Scientist: The surface our binder covers is a strand edge and its neighbouring loops on an RlpA-like double-psi beta-barrel domain-containing protein from the rust fungus Puccinia. The binder is an 86-residue minibinder.

The target sequence, possibly just one domain of the protein, is: MISASPIPKHDRLERRYNGMATWFYPKVGACGDTNSKADYIVAMNHAQYGTGELCHKSVVIVNVDSGKSVVATIEDECPECDYGSLDLSPAVFQELGELKTGILPITWDWA

The starting binder is: QLSSSVRFTKDGNTLEFEKVGDRLKIYVNGVKVVDVLRSEFDESKLEIHVNKYGATVFYRDPNGNLLVSVKISQDDAEELDDWLDQ

Predicted complex (target, then binder):
Amino acid sequence: MISASPIPKHDRLERRYNGMATWFYPKVGACGDTNSKADYIVAMNHAQYGTGELCHKSVVIVNVDSGKSVVATIEDECPECDYGSLDLSPAVFQELGELKTGILPITWDWA
Amino acid sequence: QLSSSVRFTKDGNTLEFEKVGDRLKIYVNGVKVVDVLRSEFDESKLEIHVNKYGATVFYRDPNGNLLVSVKISQDDAEELDDWLDQ
């Protein structure tokens, strides 16, 4: 029953960003590290990735459908991701849902 | 002269990766689009991205040109990922 009336301050401050989560098979990432599918990493969408100043920062990600959450580290850039969307390692995505689902609605913020 | 390859076909498109000696080659629909020394292959330019419709393999040259953009099944993406780690 979230209404269109003024959003409580709590909702505006909980998570700064929203979008979709997809997943990928990690290799050498844009931040320079080599990662595997078991590492808890995120590829940041192109618009927010910038020139790499966000590398190694942590985010908290929430699946809006289930309320499940996970913390992960930015290690890569996702050129095909829209602003607010994230590409997740399999380990991170599996904390939020099943891999075969392929895409999840998320909110996220800095950890 | 050792060689290893994987080949995937989906929706009429074929993607093949081949290791021959010290070289890595990538073919799209039978056309060789990448042929580099394995030691010089930039893995940060190869992406295996997955959504609800399956997987897409992307590869860009150093100038940012998209040389590979091919859909494969999610199961085949797992096979490719494993093969690349060998």

How do they fit together?

Colleague: The structures are predictions, and every verdict on binding is computed from them, not measured. The binder's fifth strand pairs with the target's backbone, Ile48 with target Tyr25 and Val50 with target Trp23. The binder's helix lies against target Tyr25, Lys27 and Lys37, while its fifth and sixth strands reach target Asp87 and Glu80.

Scientist: What does A77V do to the starting design? Binder Ala77 sits in the helix, against target Tyr25.

Colleague: It underperforms by a wide margin in silico, and the complex can't be placed with confidence. Valine is bulkier and branches close to the backbone, so it may crowd the tyrosine or sit poorly in the helix.

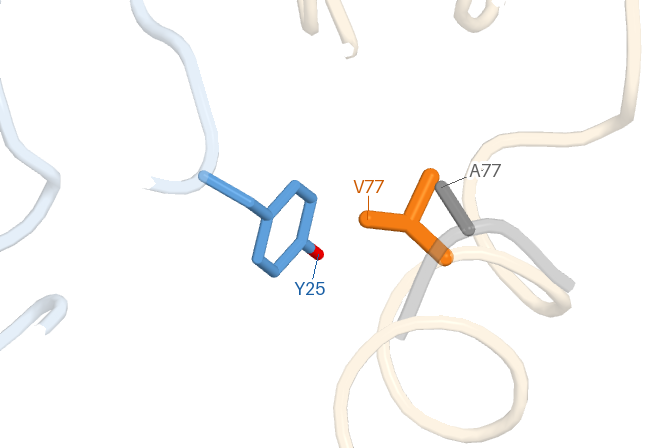
A77V is laid onto the earlier design's pose beside target Tyr25, with the old side chain gray, the new one orange and target residues blue. Here and below, any dashes link polar atoms that lie close in one sampled model; the discussion ignores those that don't recur across predictions.

Scientist: And I48L? Binder Ile48 packs against that same tyrosine, besides hydrogen bonding to its backbone.

Colleague: That variant underperforms the starting design in silico, with no reliable binding arrangement. Leucine is just as large and hydrophobic, so shape probably matters. Isoleucine's branching suits a strand and may help hold the pairing in place.

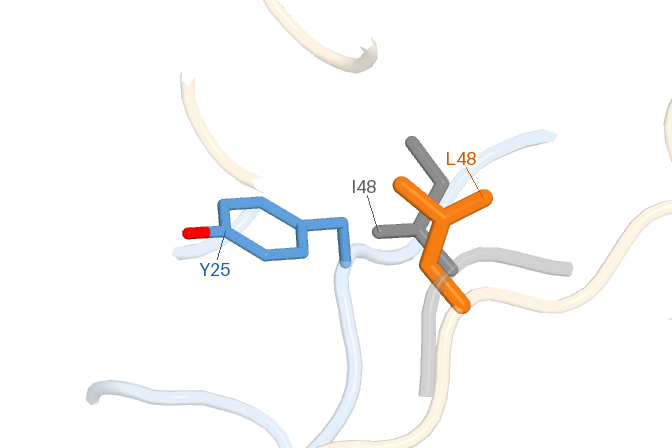
The binder mutation I48L is shown next to target Tyr25.

Scientist: Next door, binder His49 touches target Asp87 and hydrogen bonds to it. How does H49R fare?

Colleague: It outperforms the starting design in silico and becomes the current lead. Arg49 rests against target Cys78 as well as Asp87, though the hydrogen bond is gone. A longer, positively charged side chain plausibly suits this acidic area, even with no salt bridge evident in this model.

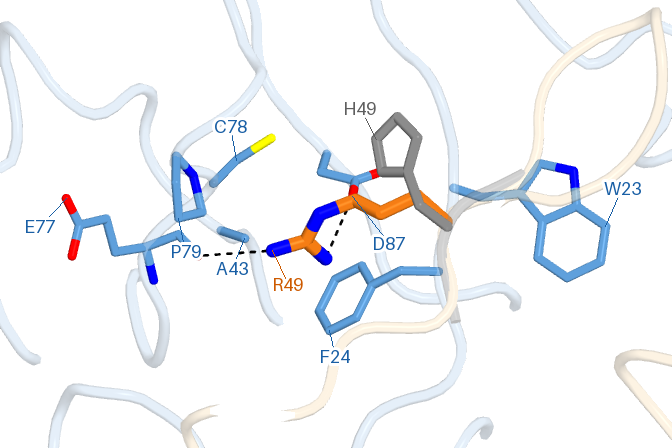
H49R is shown among target residues including Trp23, Phe24, Cys78 and Asp87.

Scientist: What about E78I, in the helix? Binder Glu78 packs against target Tyr25, hydrogen bonds to it and forms a salt bridge with target Lys37.

Colleague: In silico it underperforms the current lead badly, and no dependable pose emerges. Isoleucine's side chain can make neither the hydrogen bond nor the salt bridge, so the helix probably loses an anchor.

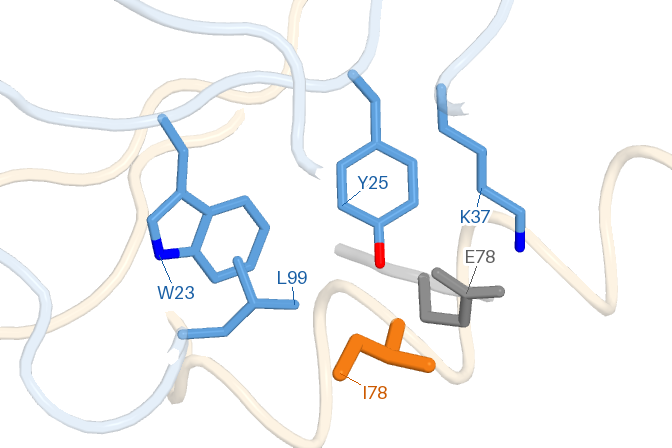
E78I is shown with target Trp23, Tyr25, Lys37 and Leu99.

Scientist: Binder Glu47, on the pairing strand, only grazes target Phe24 and Glu77. What happens with E47R?

Colleague: This variant strongly outperforms the current lead in silico and replaces it. Arg47 forms salt bridges with target Asp76, Glu80 and Asp87, hydrogen bonds to the backbone of Glu77, and lies against Cys78 and Pro79. Binder Arg49 also gains contact with target Glu80. The likely reason is that a negative charge facing an acidic cluster has become a positive one that can reach into it.

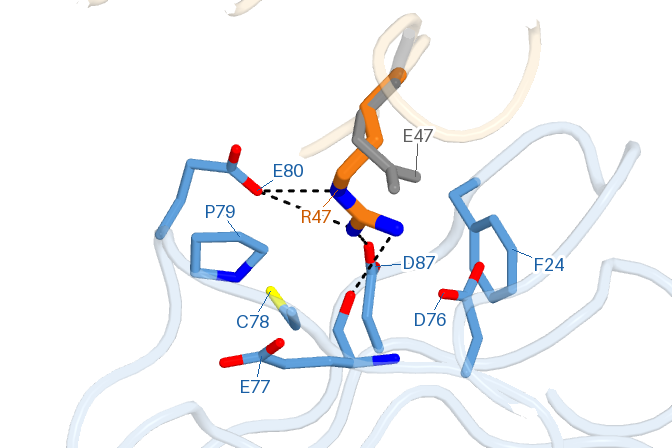
E47R is shown with target Asp76, Glu77, Glu80, Asp87 and their neighbours.

Scientist: Take S44V/R60L/L84F. Binder Ser44, in a loop, touches target Val28. Arg60, on the sixth strand, contacts target Pro79 and forms a salt bridge with Glu80. Leu84, in the helix, meets target Lys27.

Colleague: Together they underperform in silico, so the current lead stays. Val44 spreads over target Val28, Gly29 and Ala30, and Phe84 still meets Lys27, but Leu60 has no lasting contact. Elsewhere, binder Leu46 picks up target Lys27 and Arg47 packs against Glu80, while binder Glu43 loses Lys27 and Ala77 loses Tyr25. Losing the contacts at position 60 could be the cost, but the three mutations can't be separated.

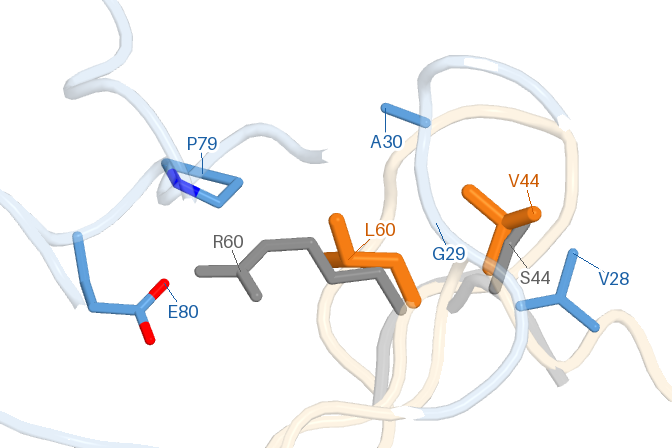
S44V and R60L are shown with target Val28, Gly29, Ala30, Pro79 and Glu80.

Scientist: And D81N? Binder Asp81, in the helix, lies against target Tyr25 and makes a salt bridge with Lys27.

Colleague: It comes out about level with the current lead in silico and isn't adopted. Asn81 keeps the tyrosine contact and hydrogen bonds to Lys27, while binder Ala77 loses touch with Tyr25. A neutral polar partner seems to serve that lysine about as well as a charged one.

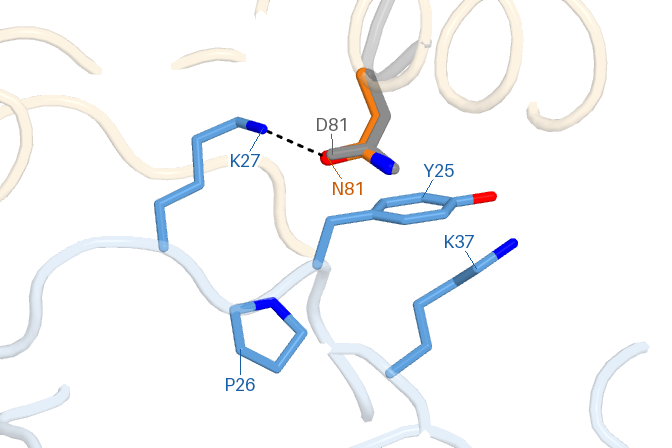
D81N is shown near target Tyr25, Pro26, Lys27 and Lys37.

Scientist: In the current lead, binder Ala77 still rests on target Tyr25. What does A77L give?

Colleague: A variant that heavily underperforms in silico. Leu77 touches both target Trp23 and Tyr25, while binder Glu43 loses target Lys27. The added contact doesn't explain the drop. Since leucine suits helices and valine also does badly, I suspect that extra bulk here disturbs how the helix sits on the target.

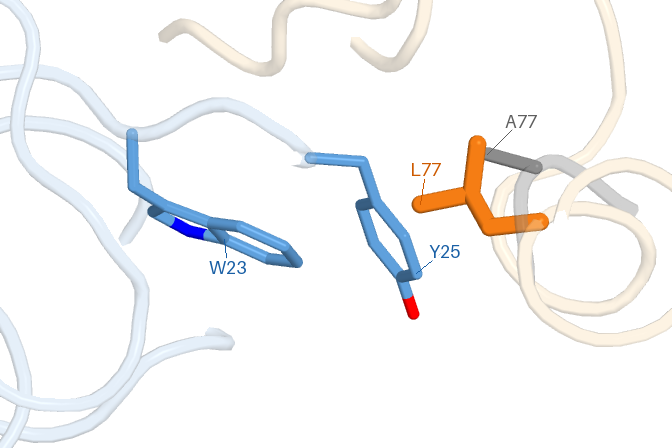
A77L is shown beside target Trp23 and Tyr25.

Scientist: How about R60Y, changing the binder arginine that touches target Pro79 and pairs with Glu80?

Colleague: There is little to choose between them in silico, and Arg60 stays. Tyr60 keeps the proline contact and hydrogen bonds to Glu80, and binder Arg47 gains packing against that glutamate. Position 60 apparently can do without a charge if it still reaches those residues, which leucine doesn't in the earlier triple variant.

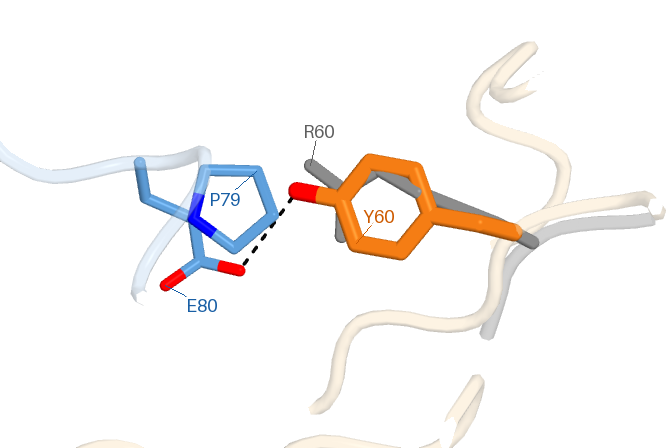
R60Y is shown with target Pro79 and Glu80.

Scientist: Consider N51Y/K52G/D81N. Binder Asn51, at the end of the pairing strand, only brushes target Thr22 and Gly102. Lys52, in the following loop, touches target Ile103, and Asp81 contacts Tyr25 and Lys27 as before.

Colleague: The combination outperforms the current lead in silico, and all three mutations are carried forward. Tyr51 packs against target Thr22 and Ile103, and Gly52 makes a backbone hydrogen bond with Gly102. Binder Tyr53 now meets target Lys100 and Thr101, and binder Gln74 hydrogen bonds to the backbone of Lys100. Asn81 behaves as it does alone, again with Ala77 losing its packing on Tyr25.

Because D81N alone changes little, the gain probably comes from positions 51 and 52, though I can't divide it between them. The ring may cover more surface while glycine lets the loop turn closer.

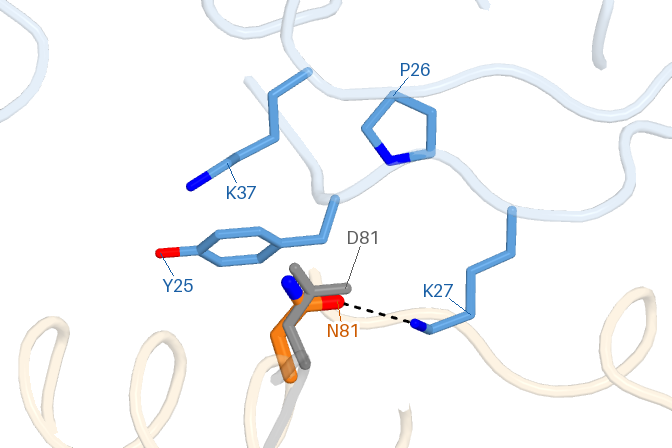
D81N, one of this variant's mutations, is shown with target Tyr25, Pro26, Lys27 and Lys37.

Scientist: What about R49H/A77G/E78Q? By now binder Arg49 has a hydrogen bond to target Thr22 and a salt bridge to Asp87, and it touches Cys78 and Glu80. Ala77 hardly reaches target Tyr25, while Glu78 still holds Tyr25 and Lys37.

Colleague: This one underperforms severely in silico, and its pose is uncertain. Histidine reverses an earlier gain, glycine tends to loosen helices, and glutamine lacks the charge to pair with Lys37. Any or all of these could be responsible.

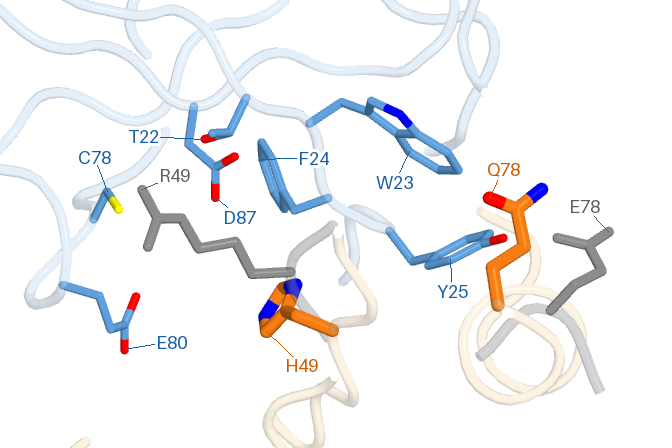
R49H and E78Q are laid onto the earlier design's pose, near target Thr22, Tyr25, Cys78, Glu80 and Asp87.

Scientist: And I48F, where the binder's isoleucine has both side-chain packing and a backbone bond with target Tyr25?

Colleague: The result is a variant that greatly underperforms the current lead in silico. Phe48 still touches the tyrosine, but the backbone hydrogen bond is lost. Binder Arg49 gains a bond to the backbone of target Glu80 and contact with Cys81, evidently without compensating. As with leucine, a different shape here seems to upset the strand pairing.

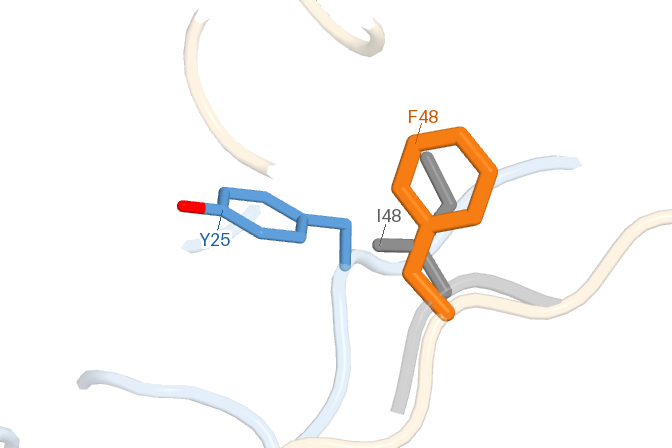
I48F is shown against target Tyr25.

Scientist: How does R47Y/R60I/E78D do? Binder Arg47 bridges to target Asp76, Glu80 and Asp87, Arg60 meets Pro79 and Glu80, and Glu78 meets Tyr25 and Lys37.

Colleague: It underperforms sharply in silico, with no trustworthy model of the complex. Two positive charges facing the acidic cluster disappear, and aspartate may be too short to do the job of Glu78. None of these mutations appears alone, so the blame can't be assigned.

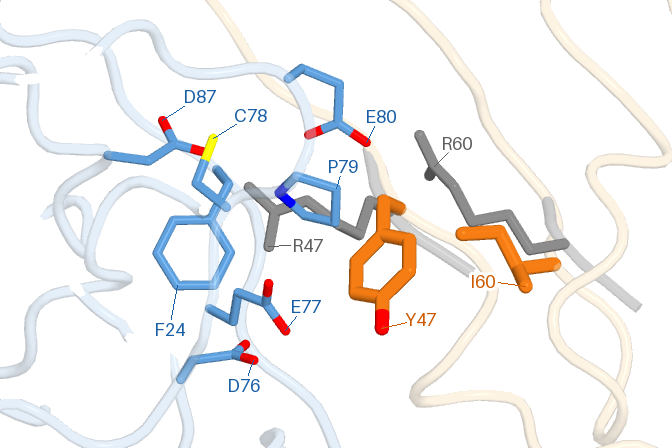
R47Y and R60I are laid onto the earlier design's pose, by target Asp76, Pro79, Glu80 and Asp87.

Scientist: Binder Glu43 is in a loop, touching target Lys27 and Val28. What does E43I change?

Colleague: Very little. It roughly matches the current lead in silico and isn't kept. Ile43 touches the same two residues, which suggests that this contact doesn't depend on charge.

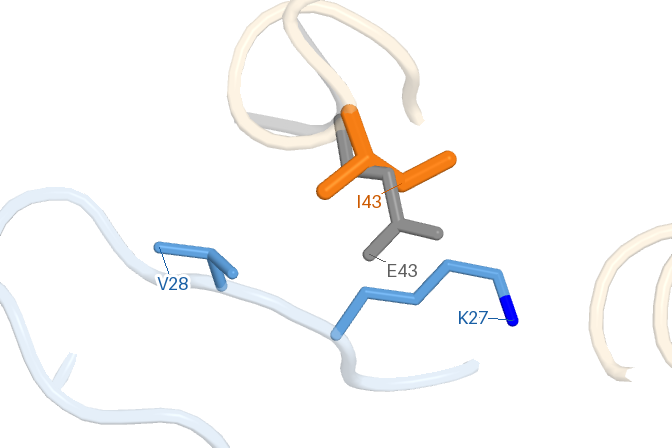
E43I is shown beside target Lys27 and Val28.

Scientist: And R47D, replacing the binder arginine that makes three salt bridges?

Colleague: In silico, it underperforms by a long way. Asp47 loses those bridges and puts a negative charge close to target Asp87. Binder Arg49 gains a bond to the backbone of target Glu80, but Tyr53 loses target Lys100 and Thr101. Lost attraction and added repulsion are the likely causes, consistent with the gain from E47R.

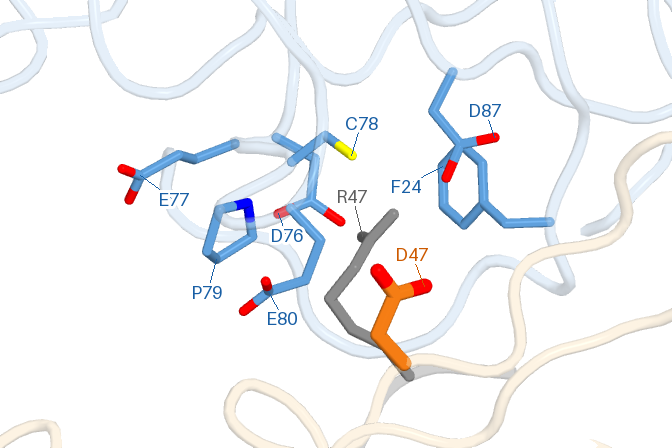
R47D is shown with target Asp76, Glu77, Glu80, Asp87 and nearby residues.

Scientist: What about R47K, at the same arginine in the acidic cluster?

Colleague: The two are about even in silico, and arginine is retained. Lys47 keeps the salt bridge to target Asp87 and the bond to the backbone of Glu77, and it packs against Phe24. It lacks the bridges to Asp76 and Glu80, so a well-placed positive charge seems to matter more than having every bridge.

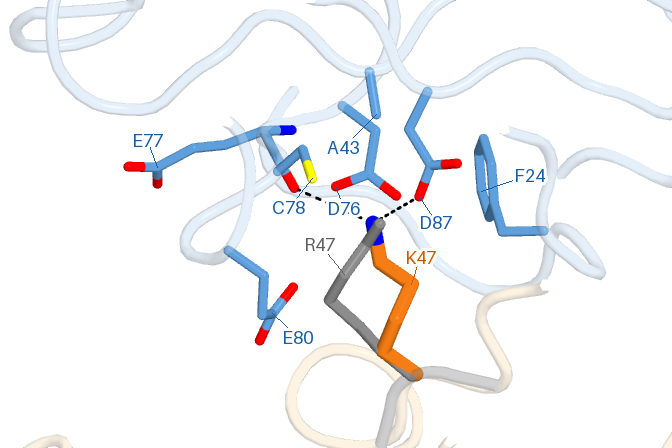
R47K is shown among target residues including Phe24, Asp76, Glu77, Glu80 and Asp87.

Scientist: And Y53D? Binder Tyr53, in the loop, lies against target Lys100 and Thr101.

Colleague: Performance is essentially unchanged in silico, and the current lead stands. Asp53 makes no persistent contact with the target, so the tyrosine's packing probably contributes little.

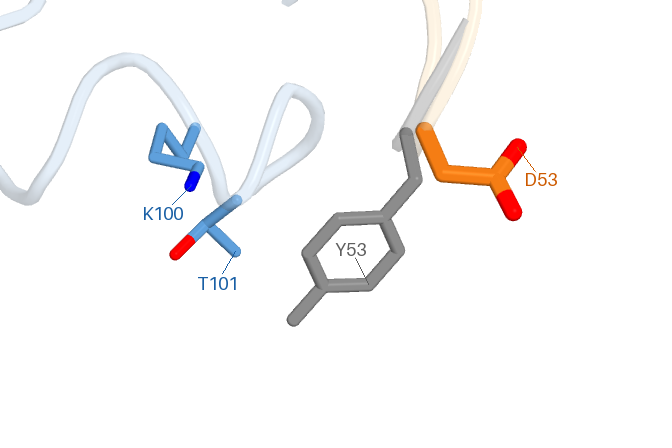
Y53D is shown near target Lys100 and Thr101.

Scientist: Which design is best overall?

Colleague: The one carrying E47R/H49R/N51Y/K52G/D81N. It far outperforms the starting design in silico, and its interface is predicted with confidence.

Its sequence is: QLSSSVRFTKDGNTLEFEKVGDRLKIYVNGVKVVDVLRSEFDESKLRIRVYGYGATVFYRDPNGNLLVSVKISQDDAEELNDWLDQ

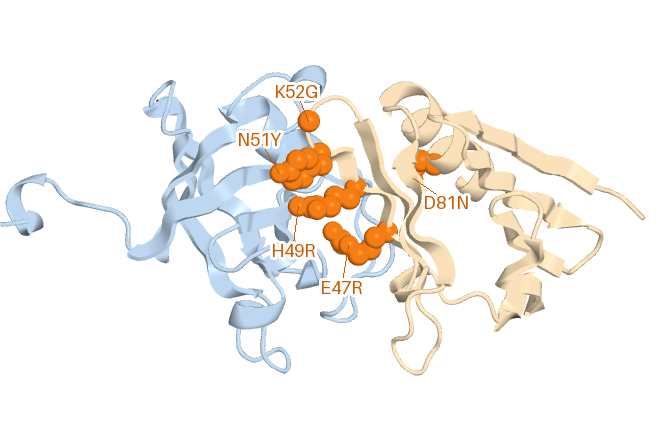
The final complex is shown with the target pale blue, the binder pale orange and the side chains that differ from the start as orange spheres.

Scientist: So what does this target want from a binder?

Colleague: The predictions favor a strand that pairs with target Trp23 and Tyr25 through binder Val50 and Ile48, with isoleucine kept at 48. On either side of it, they favor positive side chains facing the acidic cluster around target Asp87: arginine or lysine at 47, and arginine at 49. Tyr51 and Gly52, taken together, extend the interface to target Thr22, Gly102 and Ile103. In the helix, they favor a small alanine at 77 and a glutamate at 78 that reaches target Tyr25 and Lys37.

There is more freedom elsewhere on the binder. Position 60 accepts arginine or tyrosine against target Glu80, 81 accepts aspartate or asparagine against target Lys27, and 43 and 53 tolerate the substitutions tried. For predicted binding, the things to avoid are a negative charge at 47, leucine or phenylalanine at 48, extra bulk at 77, and a hydrophobic replacement for Glu78.